User: What is the target, and where does the binder sit on it?

Reply: The target is eL20, a protein of the archaeal large ribosomal subunit. The site combines exposed strands with neighbouring helices. All structures and binding outcomes here come from computation, not measurement.

User: These are the starting sequences.

Target: MSEIKIFRIIGNYMKNHKKYLFRKEVRALKEENALEKVLSQITSIGIFRRQISIQEIKEITLDEAQNYLIKELSE

Binder, a 70-residue miniprotein: SLLERIIRENDDDDPDQLALAIMSYIDVFGDFRRVMRAVARLSRRKRRRVREILRRNYPREFDRVMRENQ

Predicted starting complex, target first:
């Protein structure tokens, strides 16, 4: 029985005429909840929802999320 | 450490990008107290901004850690 999942959400937001790509991992019960959480986090830095574009939402494993963060910094 | 590398790799950029990366770390590894210790080492301006964002997104955890540091 599945409880809390991890989602990877990829997208971009516009700020000061520049596009900023983001790749966010969040814990949530389902995709809809994960999306809302990521949008809340991005709006908390002062970005309006209309400035945000979502490109991909994918459920991933905890190991996959941790390995990504480790790999990103090892580069 | 991994967290210190995340902070260093994002330190020369927008502190908002740094905060987003830090929040991914929190959501994956769950170690908010360690994050707050690392954030305390940032320059004053970046520390202030990152703390503001963390307080908005993790208010219970933020208040708990700040009380412990008094």
């Amino acid at each position: 029985m599945s409880e809390i999942k991890i989602f990877r959400i990829i997208g971009n937001y516009m700020k000061n005429h520049k596009k900023y790509l983001f790749r966010k991992e969040v814990r949530a019960l389902k995709e809809e909840n994960a999306l809302e959480k990521v949008l809340s986090q991005i709006t908390s830095i002062g970005i309006f929802r209309r400035q945000i574009s979502i490109q991909e939402i994918k459920e991933i494993t905890l190991d996959e999320a941790q390995n990504y963060l480790i790999k990103e910094l090892s580069e | 450490s991994l967290l210190e590398r995340i902070i260093r790799e994002n330190d020369d950029d927008d502190p908002d990008q740094l905060a987003l990366a830090i929040m991914s770390y929190i959501d994956v590894f769950g170690d908010f107290r360690r994050v707050m210790r690392a954030v305390a080492r940032l320059s004053r301006r970046k520390r202030r901004r990152v703390r503001e964002i963390l307080r908005r997104n993790y208010p219970r955890e933020f208040d708990r850690v700040m009380r412990e540091n008094q």

How do they meet?

Reply: Binder helix 2 crosses the target's strand residues K24 to R27 and reaches its helical Q41, I42 and I45. Helix 1 lies against target L69, I70 and L73, and helix 4 meets target Q41, S44 and I45. Every change is to the binder and is judged against the incumbent, the best design so far.

User: What does S24E do to the starting design?

Reply: It is predicted to diminish binding sharply. Binder S24 hydrogen-bonds to target K24 and the backbone of target E25, whereas the variant has no reliable placement. Glutamate may be too long here, and it could be repelled by E25.

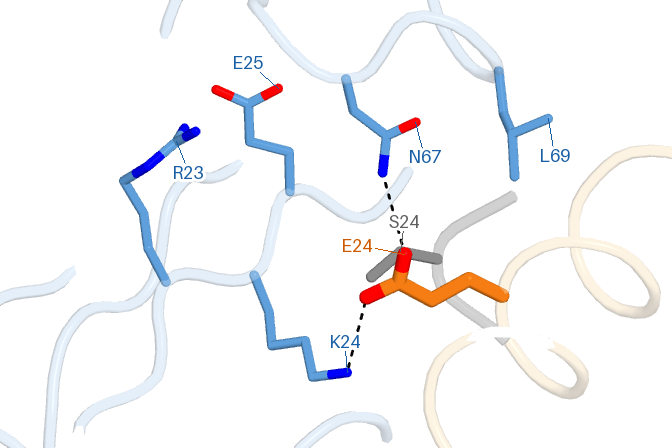
Binder S24E near target K24 and E25, with the old side chain gray, the new one orange and target residues blue. In every panel, a dashed line is a polar contact in that particular model; the discussion ignores those that don't recur across predictions.

User: And D27E?

Reply: This ranks better and becomes the incumbent. Binder residue 27 keeps its contact with target V26 and its backbone hydrogen bond to R27. It gives up a hydrogen bond to target Q41, but gains a salt bridge with K37, contact with E25 and a further bond to R27's backbone. The extra methylene probably brings the carboxylate within reach of the lysine.

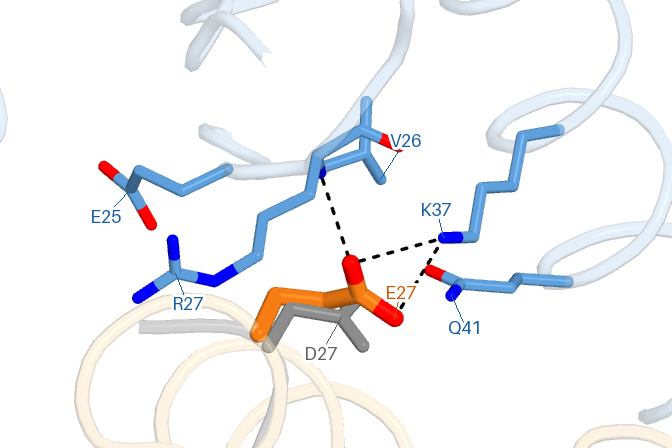
Binder D27E with target V26, R27, K37 and Q41.

User: How does S24Y fare?

Reply: The predicted effect is negative. Tyrosine hydrogen-bonds to target E25 and touches L69, but loses serine's bonds to target K24 and the E25 backbone. Nearby contacts shift too, suggesting that helix 2 has to adjust around the ring.

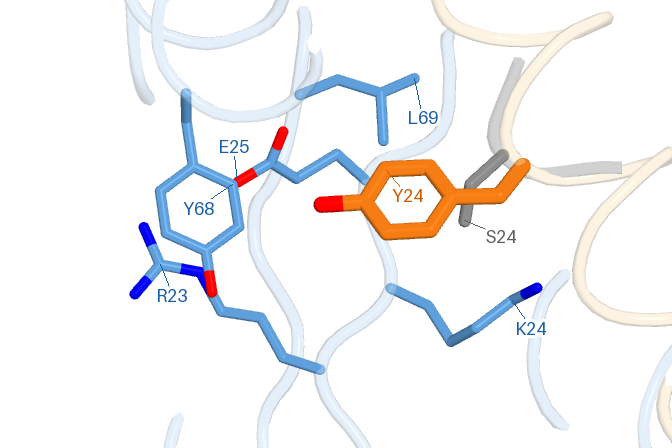
Binder S24Y with target K24, E25 and L69.

User: What about L2Q/D16Q/E27Y?

Reply: That design is far less likely to bind, by the model, and finds no dependable pose. In the incumbent, binder L2 rests against target I70 and L73, while D16 and E27 form salt bridges with target K15 and K37. Losing a hydrophobic side chain and both charges could all matter, and this step cannot separate them.

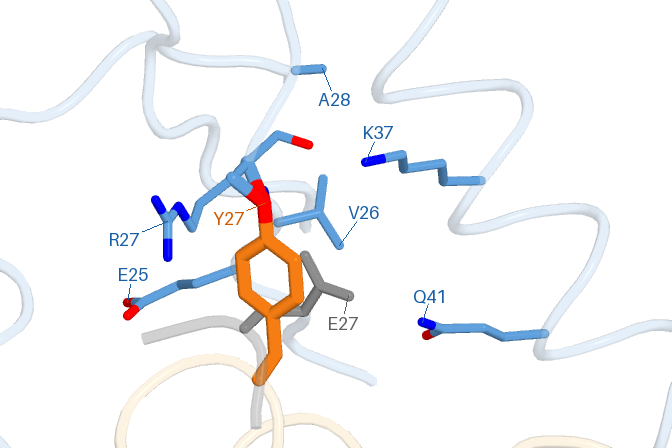
Binder E27Y, from L2Q/D16Q/E27Y, near target V26, R27 and K37.

User: And E27Y alone?

Reply: It also ranks far worse, again without a settled pose, so this change could account for the previous result by itself. Tyrosine is bulky and uncharged, and presumably cannot replace a carboxylate that serves both target K37 and the R27 backbone.

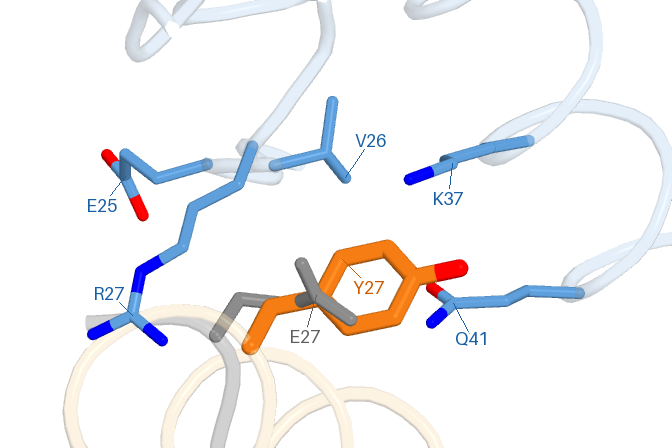
Binder E27Y near target V26, R27, K37 and Q41.

User: What happens with L2E/E27D/V28K?

Reply: It is predicted to bind much more weakly. Binder E2 leaves target I70 and L73, and D27 trades the K37 salt bridge for a hydrogen bond to Q41. Binder K28 touches target Y68 but abandons valine's contacts with E25, A65, Q66 and L69. Charges probably suit these largely hydrophobic spots poorly, though the aspartate may share the blame.

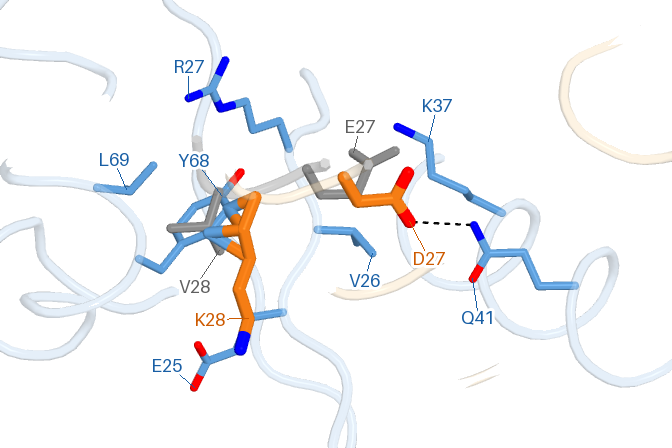
Binder V28K and E27D with target R27, K37, Q41, Y68 and L69.

User: What does D16Y/E27K/R49K give?

Reply: A strongly negative predicted effect, and no trustworthy pose. It removes the acids that pair with target K15 and K37, along with the arginine that bonds to target I45's backbone. Binder K27 could repel K37, but that change is not isolated.

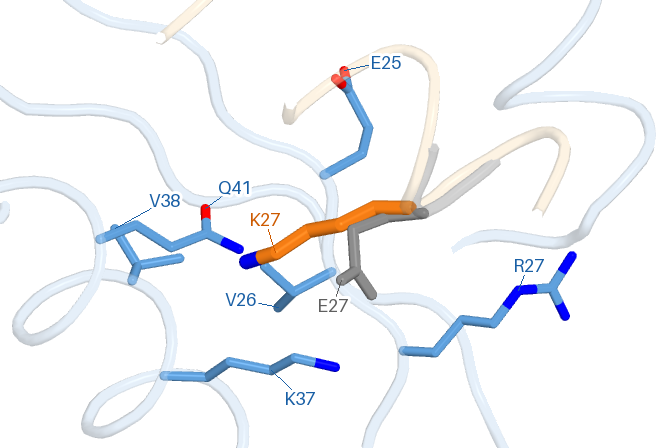
Binder E27K laid onto the incumbent's pose, near target R27, K37 and Q41.

User: What about R49H?

Reply: It ranks worse. Binder R49, on helix 4, hydrogen-bonds to the backbone of target I45, while histidine makes no lasting contact, probably for lack of reach. Binder S24 also loses a bond to target E25.

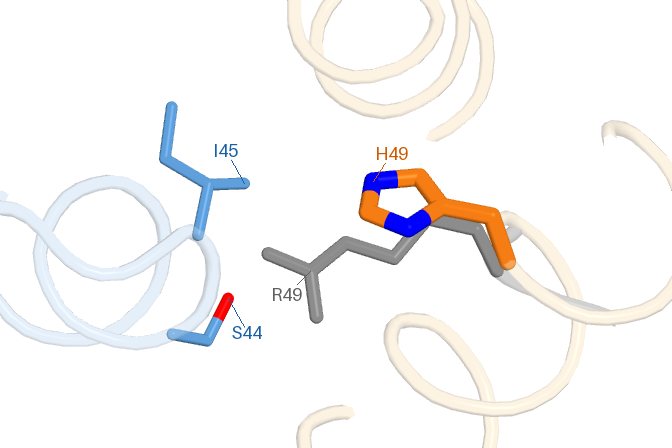
Binder R49H near target S44 and I45.

User: And R56Y, on the same helix?

Reply: This is predicted to diminish binding. Tyrosine still lies against target S44 but loses arginine's hydrogen bond to its backbone. A flexible donor seems to suit this spot better than a rigid ring.

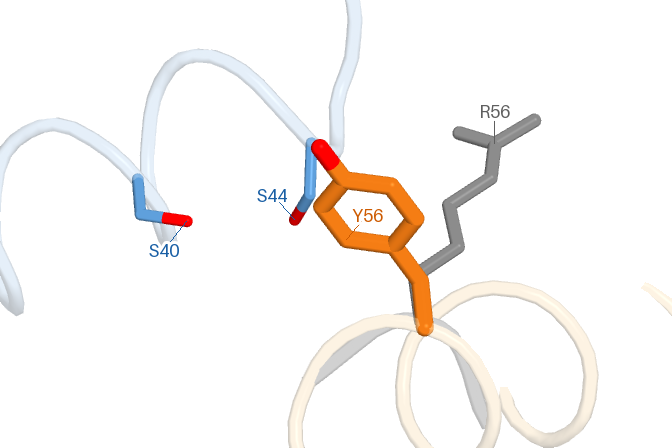
Binder R56Y with target S40 and S44.

User: How does R5T/E27L/Y58F compare?

Reply: It ranks far worse, with no reliable placement. The replaced side chains all make polar contacts with the target: R5 with L73's backbone, E27 with K37 and R27's backbone, and Y58 with Q41. Losing the glutamate is a plausible cause, given E27Y, though the others may contribute.

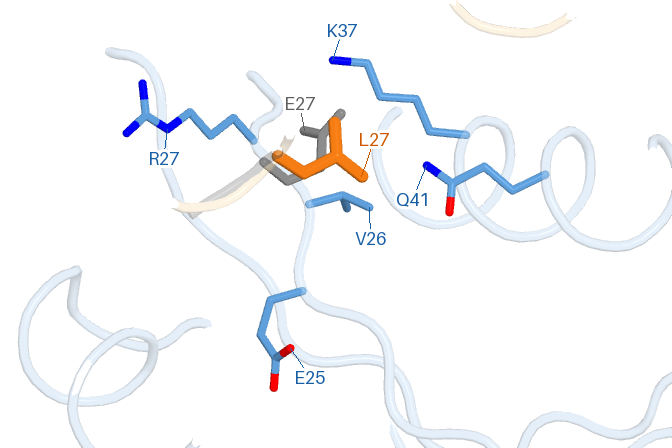
Binder E27L, from R5T/E27L/Y58F, near target V26, R27 and K37.

User: What does S24T do?

Reply: It is predicted to boost binding and is carried forward. Threonine keeps the hydrogen bond to target K24 but drops those to E25. Binder E27 gains closer contact with target K37, V28 a backbone bond to Q66, and F29 contact with I70. Those gains also appear with S24Y, so they cannot be the whole explanation. Threonine may allow them while staying compact and holding on to K24.

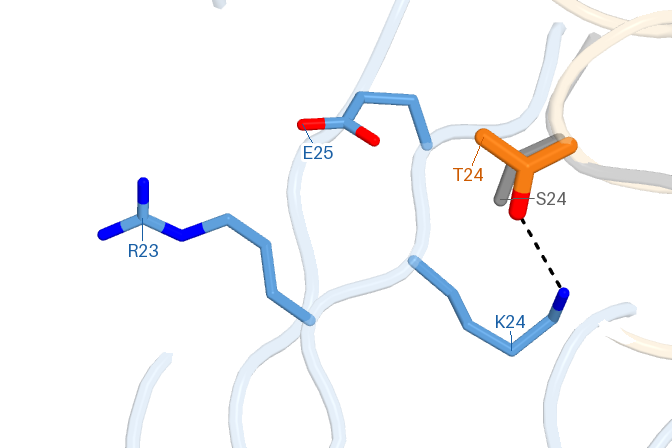
Binder S24T with target K24 and E25.

User: And L20Y on that incumbent?

Reply: The design is predicted to bind far more weakly. Like leucine, tyrosine touches target K24, I42 and I45 and keeps the backbone bond to K24, and binder E27 even gains a bond to target Q41. The contacts do not explain the drop, though the larger, more polar ring may fit poorly.

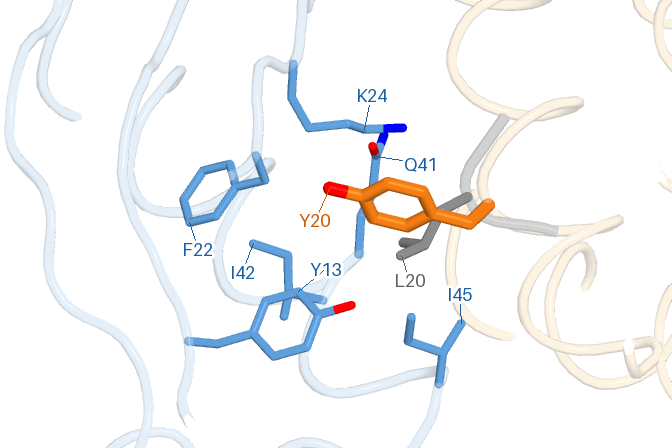
Binder L20Y with target Y13, K24, I42 and I45.

User: What about I6F/E9N/M23L?

Reply: It is more likely to bind, by the model, and becomes the incumbent. Binder F6 and L23 keep their predecessors' contacts with target L73 and Q41, while N9 touches L73, which E9 no longer steadily did. Binder R5 largely withdraws from L73, and L20 stops resting against target K24. Helix 1 may cover the leucine better, but no single change can be credited.

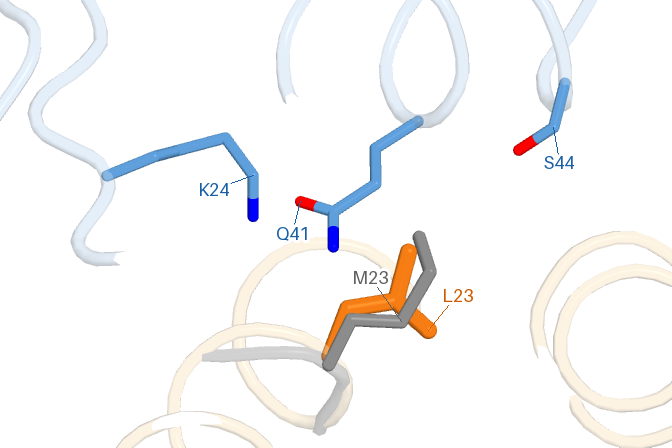
Binder M23L, from I6F/E9N/M23L, with target K24, Q41 and S44.

User: How does R5E do?

Reply: It ranks about the same, so the incumbent stays. Either side chain only grazes target L73, which probably explains why reversing the charge matters so little.

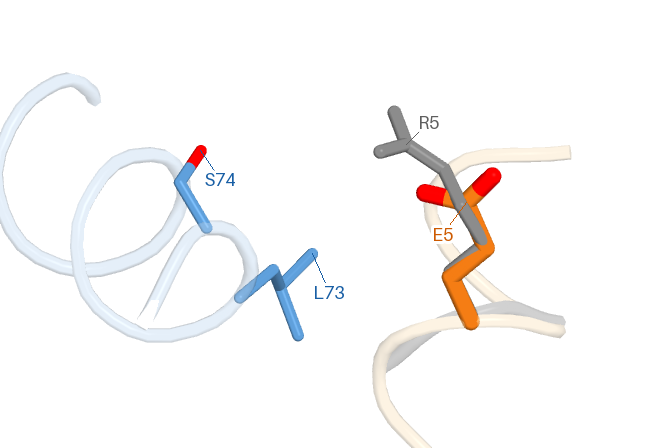
Binder R5E near target L73 and S74.

User: And I53N?

Reply: The predicted effect is negative. Asparagine gains a hydrogen bond to target S44 but gives up isoleucine's contact with I45, and binder R49 loses its bond to the I45 backbone. The new polar contact apparently does not repay the lost hydrophobic cover.

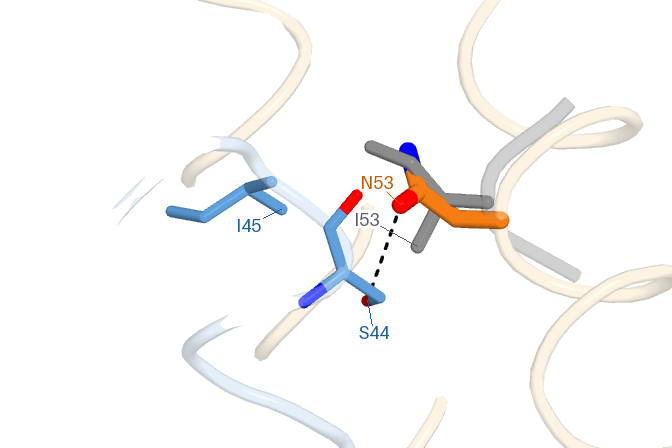
Binder I53N with target S44 and I45.

User: What happens with V28G?

Reply: Binding is predicted to diminish greatly. Binder V28 nestles among target E25, A65, Q66 and L69. Glycine loses all that packing and the backbone bond to target R27, keeping only the one to Q66. It probably leaves a gap and may also loosen helix 2.

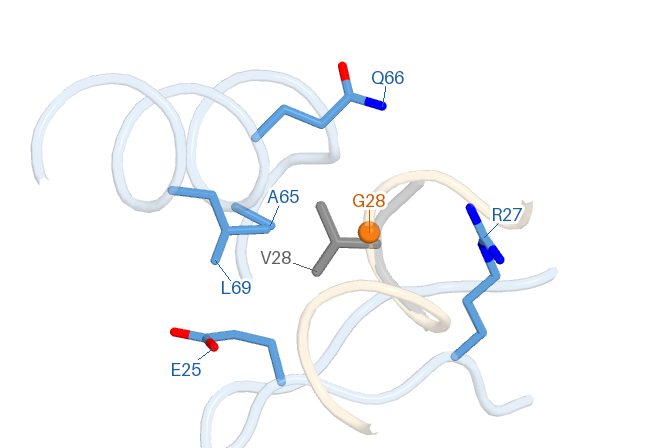
Binder V28G with target E25, R27, A65, Q66 and L69.

User: What about R5L?

Reply: Predicted binding is essentially unchanged, and R5 stays. Leucine merely brushes target L73, as arginine does, so the position seems too peripheral for a hydrophobic side chain to help.

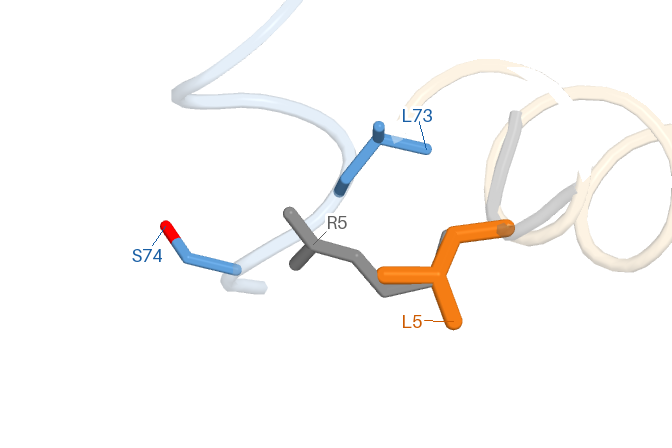
Binder R5L near target L73 and S74.

User: How does D16E/N57Q/Y58N fare?

Reply: It ranks far worse. Binder E16 keeps contact with target I45. Q57 still touches target Q41 but moves its hydrogen bonding from S44 to S40, and N58 loses tyrosine's faint contact with Q41. Other contacts are both gained and lost, so the cause is unclear. Removing Y58 might disturb the binder's own fold.

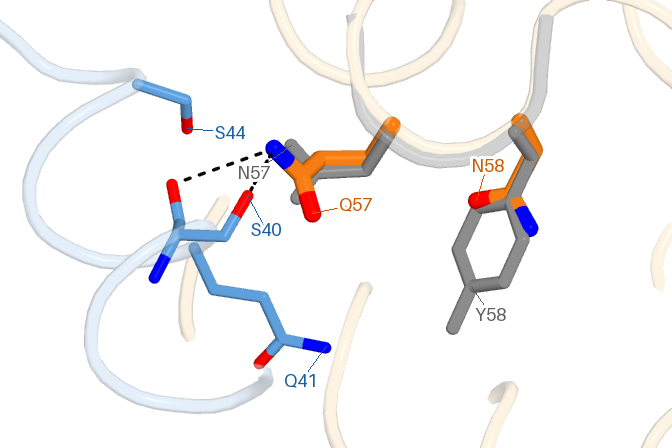
Binder N57Q and Y58N with target S40, Q41 and S44.

User: And N9A/L20F/L23E?

Reply: This is much less likely to bind, by the model. Binder A9 hardly reaches target L73. F20 touches target Y13, I42 and I45 but loses the backbone bond to K24. E23 forms a salt bridge with that lysine, while binder T24 loses its bond to it. A ring at position 20 is suspect after L20Y, but the changes cannot be separated.

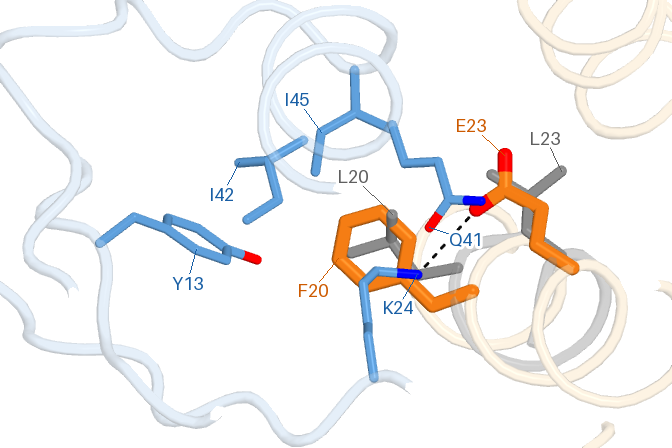
Binder L20F and L23E with target Y13, K24, Q41, I42 and I45.

User: Which design is best overall?

Reply: The incumbent, carrying I6F/E9N/M23L/S24T/D27E. It ranks far better than the start, and its predicted interface is confident.

Final binder: SLLERFIRNNDDDDPDQLALAILTYIEVFGDFRRVMRAVARLSRRKRRRVREILRRNYPREFDRVMRENQ

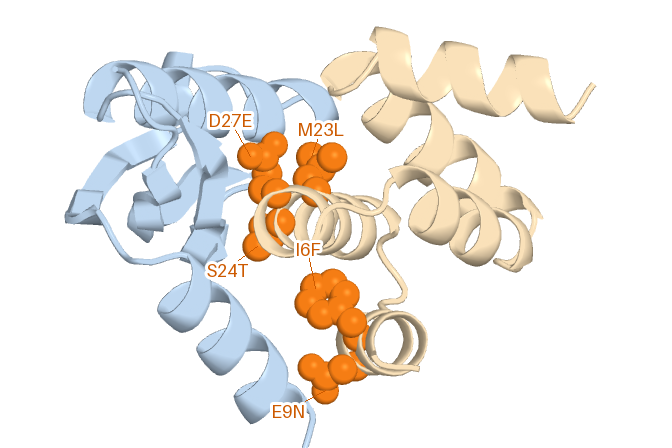
The final complex, with the target pale blue, the binder pale orange and side chains that differ from the start as orange spheres.

User: What does this target want from a binder?

Reply: The predictions favor a closely fitted helix 2. Binder position 27 wants glutamate, long enough to pair with target K37 while bonding to the R27 backbone. Position 24 wants a compact hydroxyl side chain for target K24, preferably threonine. Leucine at 20 suits target I45, and valine at 28 fills the space by target A65, Q66 and L69, with binder F29 alongside.

On helix 4, they favor hydrophobic I53 against target I45, flanked by R49 and R56 bonding to the target backbone. Binder L2, F6 and N9 cover target L73, although F6, N9 and L23 are supported only as a group. Position 5 tolerates either charge or leucine in this design.

The predictions argue against tyrosine at binder positions 20, 24, 27 or 56, glutamate at 24, glycine at 28, histidine at 49 and asparagine at 53. A new hydrogen bond or salt bridge is no assurance of better predicted binding when it displaces existing contacts.